The starting design is a 65-residue minibinder that lays two helices across the strands and loops of its target, a cupin domain-containing protein from Bacilli.

Target sequence: MDAKEYIERLNLALHPEGGYFKEVYQAKDEYELAEGKRKYFTSIYFLLTPETKSHLHRLNHDEVWYYHDGASLKIHCLYPDGHYQLVKLGKNLVNGEQLSFVVPAGVIFGSELAEGKFALVETVK

Starting binder: QEHDEEIREIIELAIDALRMFDNAIQRPFNKNDPPSPEEIEEVIELAAMIMFSFIYLLEKIRESQ

Computed backbone of the complex, before any changes:
């Protein structure tokens, strides 16, 4: 299945910041924080293409990235202590790719294709 | 005033990313041995990602004016 088929069959929308996305599920239950209520989790399909990158950003919560299909992708992680980690998400476990990775809260991170035409992932936060 | 807070957060992210990047690029060159080709490539890739993201952040600042 190629990128066009995924976009059509999953009904992905063009993301304003690049790539394609769709909210898969938002938990009904909430919990209280000082700044207000938050859902227990939200999960999103995200499809990256060579023309798009997820720019660097930082979240107040952990975010799990699950590889689904396509090419492998790179997640660039800048940790608060100043070290850098490059994570490859994909199915080639022999070459050190991972099927999933947790980006911890407070890490500055961004993603891009390692190669190929697209990568499909699901993120949960 | 909400625009001022968004701009401040964007600037803070950019400053923190620069500080973390400075540390990340110095580590391969702080050894007795020269950096490996893989270490050099990782630094180049990180720099490209940072440049891409800073252009994006600057455009967000411009749009928030």
């Amino acid at each position: 299945m190629d990128a066009k088929e995924y976009i059509e069959r999953l009904n992905l929308a063009l993301h304003p910041e690049g790539g394609y996305f769709k909210e898969v599920y938002q938990a009904k239950d909430e919990y209280e924080l000082a700044e207000g209520k938050r859902k227990y989790f939200t999960s999103i399909y995200f499809l990256l293409t060579p023309e798009t990158k997820s720019h660097l950003h930082r979240l107040n919560h952990d975010e799990v990235w699950y590889y689904h299909d396509g090419a492998s992708l790179k997640i660039h992680c800048l940790y608060p202590d100043g070290h850098y980690q490059l994570v490859k998400l994909g199915k080639n476990l022999v070459n050190g790719e991972q099927l999933s990775f947790v980006v911890p809260a407070g890490v500055i991170f961004g993603s891009e294709l390692a190669e190929g035409k697209f990568a499909l992932v699901e993120t949960v936060k | 005033q909400e625009h001022d807070e968004e701009i401040r957060e964007i600037i803070e992210l950019a400053i923190d990313a620069l500080r973390m990047f400075d540390n990340a690029i110095q580590r391969p060159f702080n050894k007795n041995d020269p950096p490996s080709p893989e270490e050099i490539e990782e630094v180049i890739e990180l720099a490209a990602m940072i440049m891409f993201s800073f252009i994006y952040l600057l455009e967000k600042i411009r749009e928030s004016q």

On the binder's first helix, L13, A17 and M20 gather around target I108, and D16 forms a salt bridge with target R58. On the second, L46 and M49 cover target L78, Y84, L56 and H76, E45 pairs with target K74, and S53 and Y56 add hydrogen bonds. All structures and outcomes here are computed, and none is a laboratory measurement. Each mutant is compared with its parent, the best design so far.

## Mutant 1

Is L13->W/F21->Y likely to gain or lose affinity?

It is predicted to lose a great deal. L13 rests against target H57, R58 and I108, while F21 only grazes target L78. Tryptophan may be too bulky for the leucine's site, but the mutant cannot be placed reliably on the target, so that is an inference.

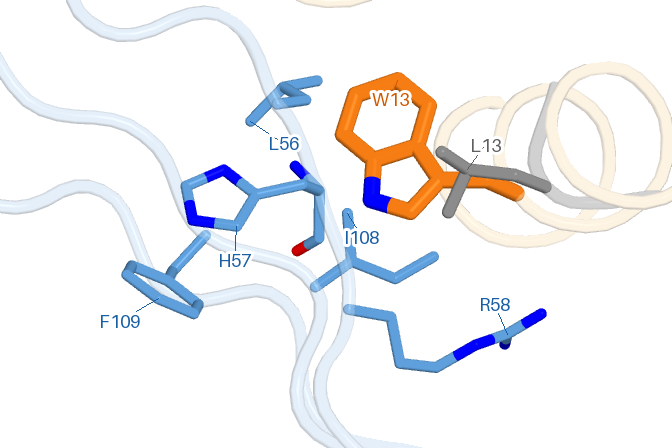
L13->W overlaid on the parent's pose near target H57, R58 and I108, with the old side chain gray, the new one orange and target residues blue. Dashes in these pictures mark polar contacts in a single prediction; only those that persist from model to model count as bonds in the text.

## Mutant 2

Is it true that S53->N/Y56->D weakens predicted binding?

No, it stays about the same, and the parent is kept. N53 preserves serine's hydrogen bond to the backbone of target L56. D56 gives up tyrosine's hydrogen bond to target E17 and makes one to target H55, which may be an even trade.

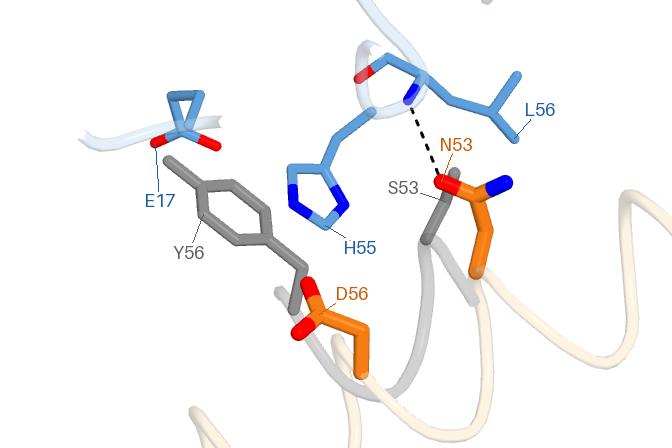
S53->N/Y56->D beside target E17, H55 and L56.

## Mutant 3

Suppose D16->E/A17->F is introduced: what happens to binding?

Little change is predicted, so neither mutation is adopted. The longer E16 still pairs with target R58. F17 leans on target L56, where alanine meets target I108, and L13 loses its packing. The ring may simply replace what the leucine contributes.

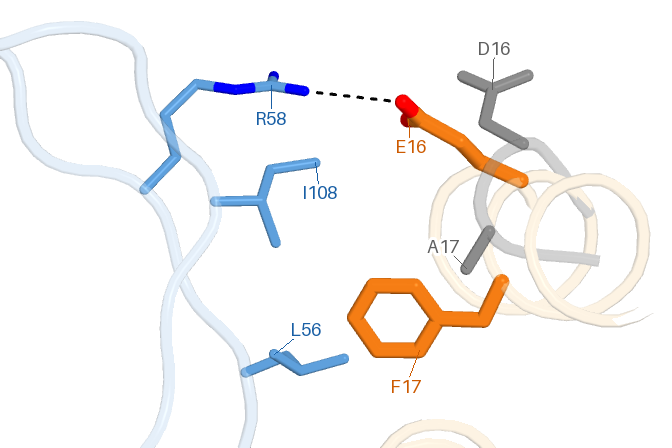
D16->E/A17->F near target L56, R58 and I108, with the parent overlaid on the new pose.

## Mutant 4

Does D16->S/A17->G/F52->L/S53->R raise or lower affinity?

Predicted affinity falls sharply, and no dependable pose emerges. Serine cannot keep the salt bridge to target R58, and glycine tends to loosen a helix. F52 and S53 both lie against target H55, where a long arginine may not fit. Any of these could contribute.

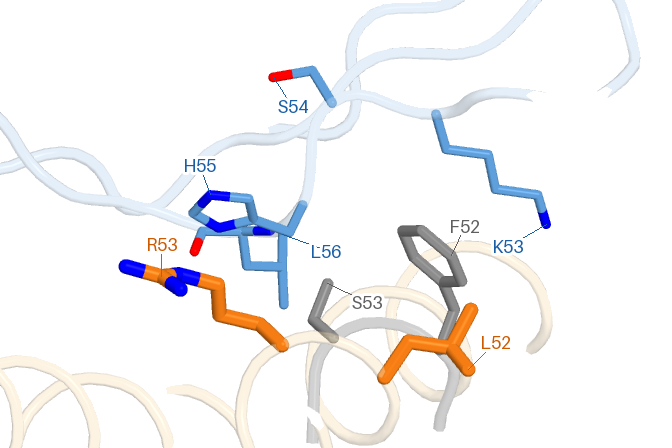
F52->L/S53->R overlaid on the parent's pose beside target K53, S54, H55 and L56.

## Mutant 5

With F21->I/E45->D, is it true that the binder falls short of its parent?

Yes, it is predicted to bind less well, and its placement is uncertain. The shorter aspartate may struggle to reach target K74, the partner of E45. F21 hardly meets the target, though replacing it could alter how the binder's helices fit together.

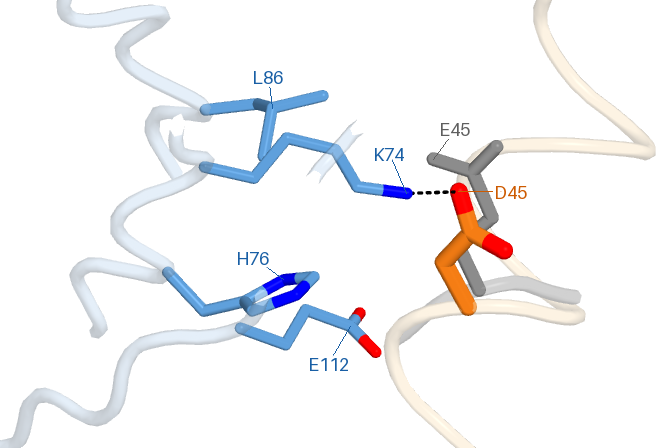
E45->D with target K74, H76, L86 and E112.

## Mutant 6

What happens if the binder takes on L13->Y/M20->F/E42->A/Y56->M?

Binding is expected to weaken, and no clear pose is found. In the parent, flexible M20 fits among target L78, Y79, P80 and I108, and rigid rings there and at binder position 13 may crowd the interface. The mutant also trims the side chain touching target L86 and removes the hydroxyl that bonds to target E17.

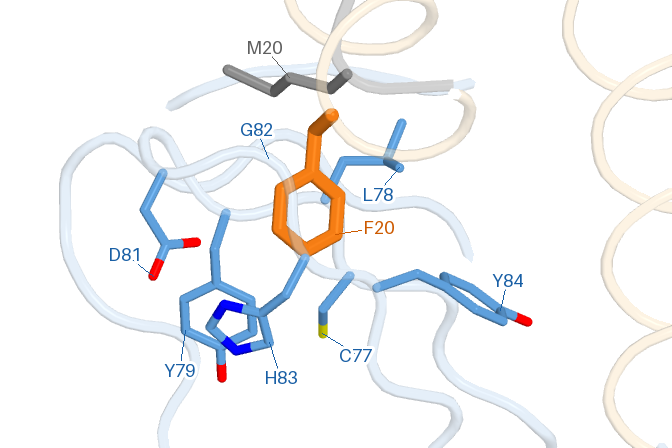
M20->F overlaid on the parent's pose near target L78, Y79, G82 and Y84.

## Mutant 7

Is affinity likely to rise or fall with L13->A/Y56->K?

It is predicted to fall steeply. Alanine probably leaves a gap where L13 meets target H57, R58 and I108. Lysine could in principle pair with target E17, but it lacks the ring that Y56 sets against target H55. There is no trustworthy pose to check either idea.

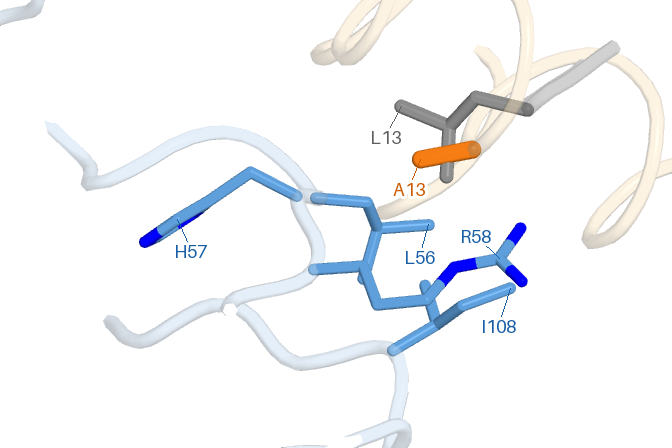
L13->A with target L56, H57, R58 and I108.

## Mutant 8

True or false: D16->F/M20->I/R27->M/L46->I costs the binder affinity?

True, modelled binding is weaker, with no settled pose. F16 cannot form the salt bridge to target R58, and M27 replaces an arginine resting on target H83. M20 and L46 both touch target L78, and isoleucine, which branches near the backbone, may fit there less well.

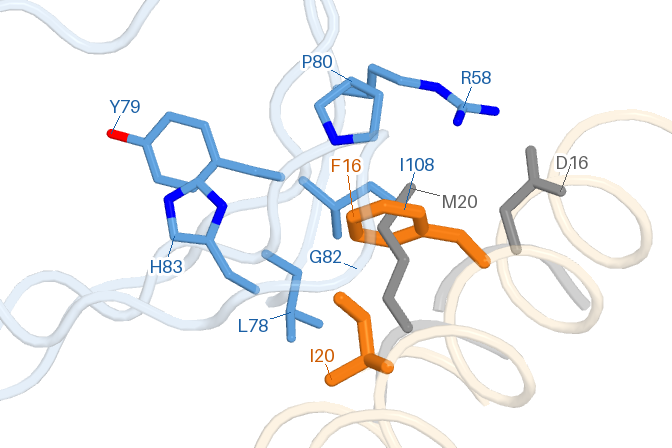
D16->F/M20->I overlaid on the parent's pose near target R58, L78, P80 and I108.

## Mutant 9

Suppose the binder carries L13->I/S53->N: how does binding respond?

It is predicted to improve, and this mutant becomes the parent. I13 keeps leucine's contacts with target H57, R58 and I108 and also reaches target L56, whose backbone N53 hydrogen-bonds as serine does. The added hydrophobic contact is a plausible cause, since mutant 2 has N53 without a gain, but neither mutation is tested alone.

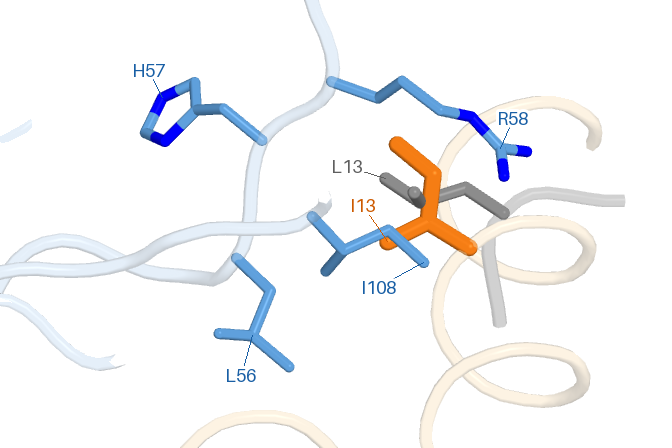
L13->I among target L56, H57, R58 and I108.

## Mutant 10

Does A17->V/L46->K stand to gain or lose affinity?

A large loss is predicted, and the binder has no reliable placement. L46 sits on target L78 and Y84, a hydrophobic patch where burying lysine's charge is probably costly. A17 only brushes the target in this parent, and the effect of valine is unclear.

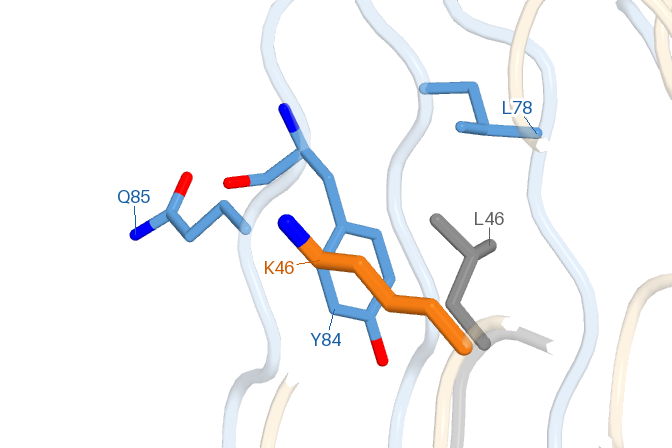
L46->K overlaid on the parent's pose beside target L78, Y84 and Q85.

## Mutant 11

Is it true that F52->Y/Y56->K leaves the binder weaker than its parent?

Yes, predicted binding is far weaker, and the pose is unresolved. F52 lies against target K53, while Y56 touches target H55 and hydrogen-bonds to target E17. Both mutants with K56 fare very poorly, which casts suspicion on the lysine without clearing Y52.

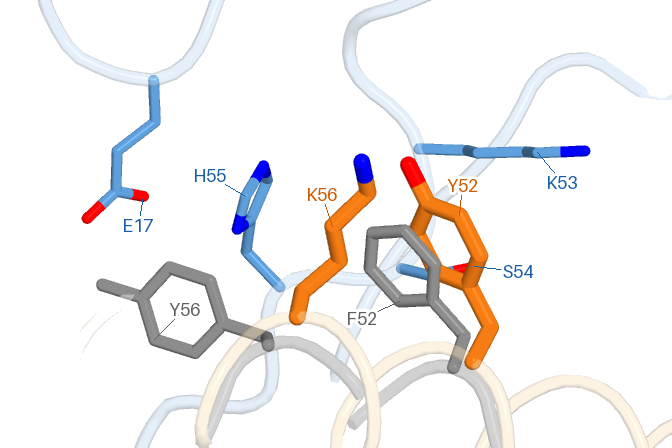
F52->Y/Y56->K near target E17, K53 and H55.

## Mutant 12

What would E45->G/L46->Y do to binding?

It is expected to weaken it. G45 loses the salt bridge to target K74 and the contact with target L86, and only skims target Y84. Y46 still covers target L78 and Y84, so the missing side chain and glycine's flexibility seem the likelier cause.

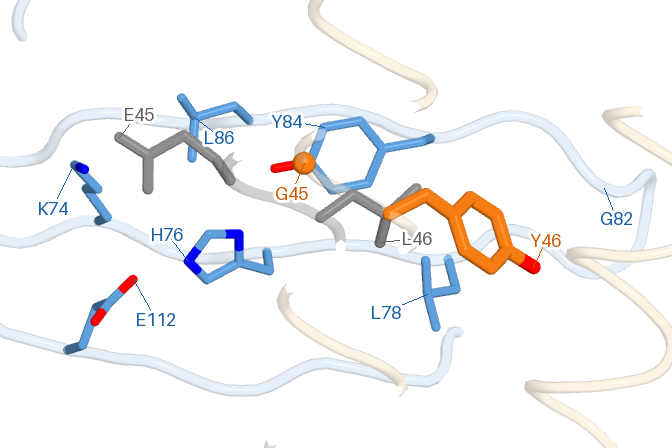
E45->G/L46->Y with target K74, L78, Y84 and L86.

## Mutant 13

Is D16->Q/L46->F likely to strengthen or weaken binding?

Neither: predicted affinity holds, and the parent stays. Q16 replaces the salt bridge to target R58 with a hydrogen bond and touches target I108. F46 occupies leucine's patch on target L78 and Y84, although M20 loses some packing. Both sites appear to tolerate related chemistry.

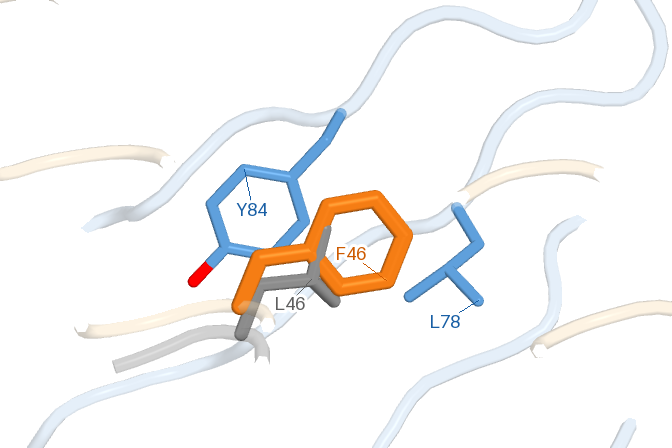
L46->F against target L78 and Y84.

## Mutant 14

True or false: with N30->S/E42->D/E45->R/F52->Q, the binder no longer matches its parent?

False, it is predicted to bind better, and all four mutations carry forward. E45 pairs with target K74 but sits near the like charge of target E112, whereas R45 forms a salt bridge with that glutamate. Turning repulsion into attraction may explain the gain, though it is not isolated. D42 settles against target L86, Q52 gives up packing on target K53 and just grazes target S54, and loop position 30 makes no steady contact either way.

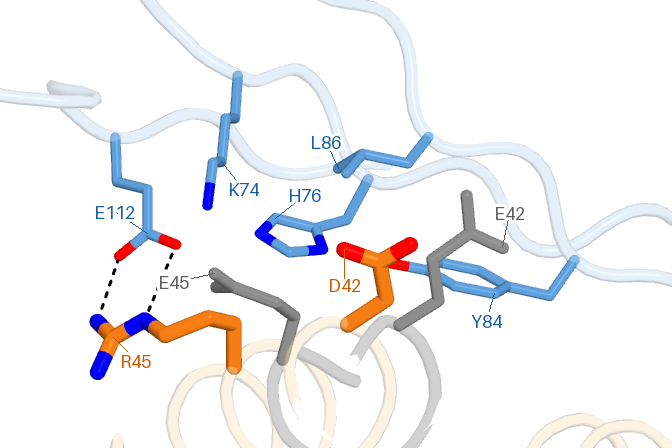
E42->D/E45->R near target K74, Y84, L86 and E112.

## Mutant 15

If D16->W/N53->D is introduced, what becomes of binding?

It is predicted to weaken greatly. W16 rests on target I108 but forfeits the salt bridge to target R58, which pairs with binder E12 instead and loses contact with binder I13. D53 keeps the bond to the backbone of target L56 and adds one to target H55. The rearrangement around the arginine or the new charge at position 53 may be responsible.

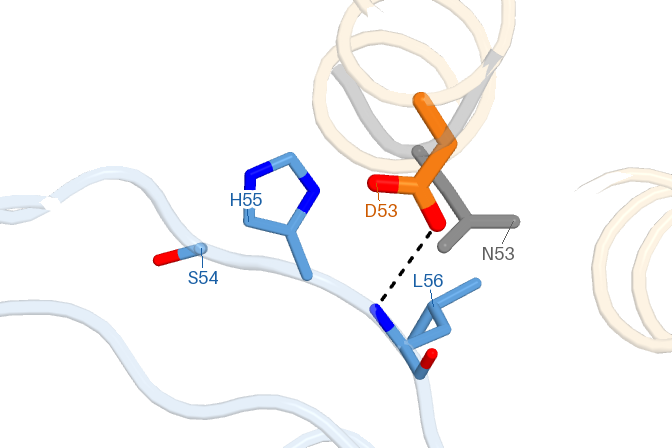
N53->D beside target S54, H55 and L56.

## Mutant 16

Should A24->V/M49->I gain or lose affinity?

It is predicted to gain, and it becomes the parent. V24 packs against target Y84, which alanine scarcely reaches. I49 retains methionine's contacts with target L56, H76 and E112, and exchanges target G110 and S111 for target S54. Snugger hydrophobic packing at either position could account for the result.

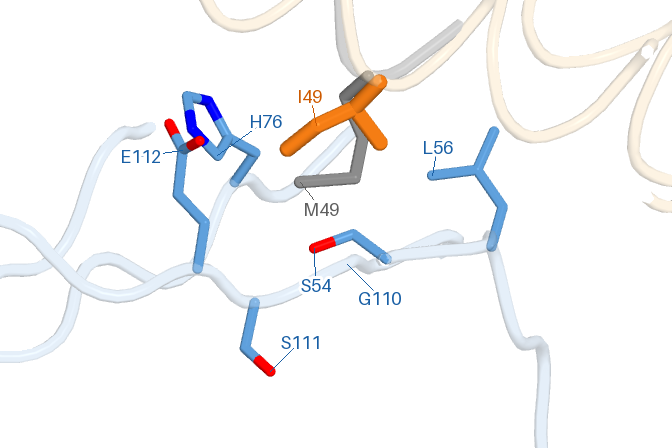
M49->I among target S54, L56, H76 and E112.

## Mutant 17

Is it true that D16->S/R45->E lowers affinity?

Yes, computed binding is much weaker, so the parent stands. S16 makes only glancing contact with target R58, in place of a salt bridge. E45 regains target K74 but again lies near the negative charge of target E112. This fits a preference for R45, although the two mutations cannot be separated.

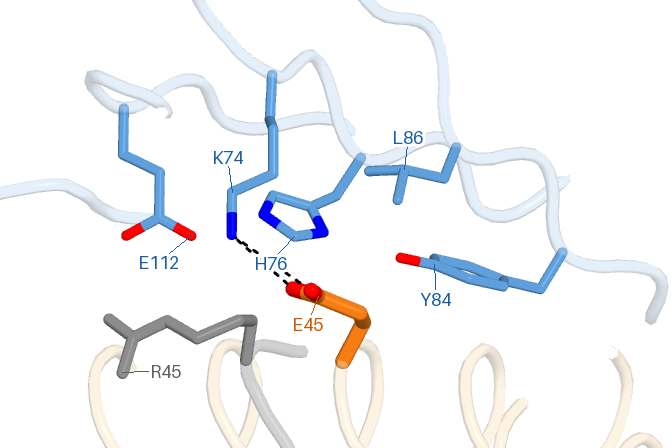
R45->E with target K74, Y84, L86 and E112.

## What does this target want from a binder?

The best design is mutant 16, which carries L13->I/A24->V/N30->S/E42->D/E45->R/M49->I/F52->Q/S53->N. It is predicted to bind far better than the starting design, and its interface is modelled with confidence.

Final binder: QEHDEEIREIIEIAIDALRMFDNVIQRPFSKNDPPSPEEIEDVIRLAAIIMQNFIYLLEKIRESQ

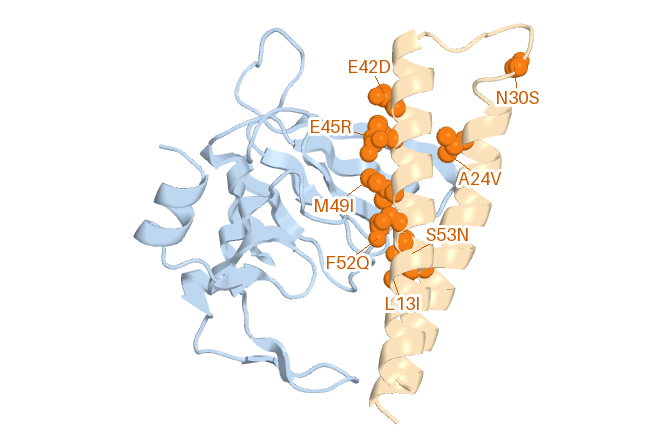
The final complex, with the target pale blue, the binder pale orange and side chains that differ from the start as orange spheres.

The predictions favor a hydrophobic core over target L56, H76, L78, Y84 and I108, supplied by binder I13, A17, M20, V24, L46 and I49. Position 13 seems to need a medium aliphatic side chain, while phenylalanine is tolerated at 17 and 46.

Around that core, they favor matched polar partners: an acid or glutamine at binder position 16 for target R58, arginine at 45 for target E112, and a neutral asparagine or serine at 53 for the backbone of target L56. At the edges, binder E38 pairs with target K88, and binder Y56 meets target E17 and H55, though aspartate is tolerated at 56.

The predictions disfavor designs with large rings or alanine at binder position 13, serine or aromatics at 16, replacements for M20, glycine at 17 or 45, an acid at 45, lysine at 46 or 56, or a charge at 53. Because every mutant combines mutations, each of these preferences remains an inference.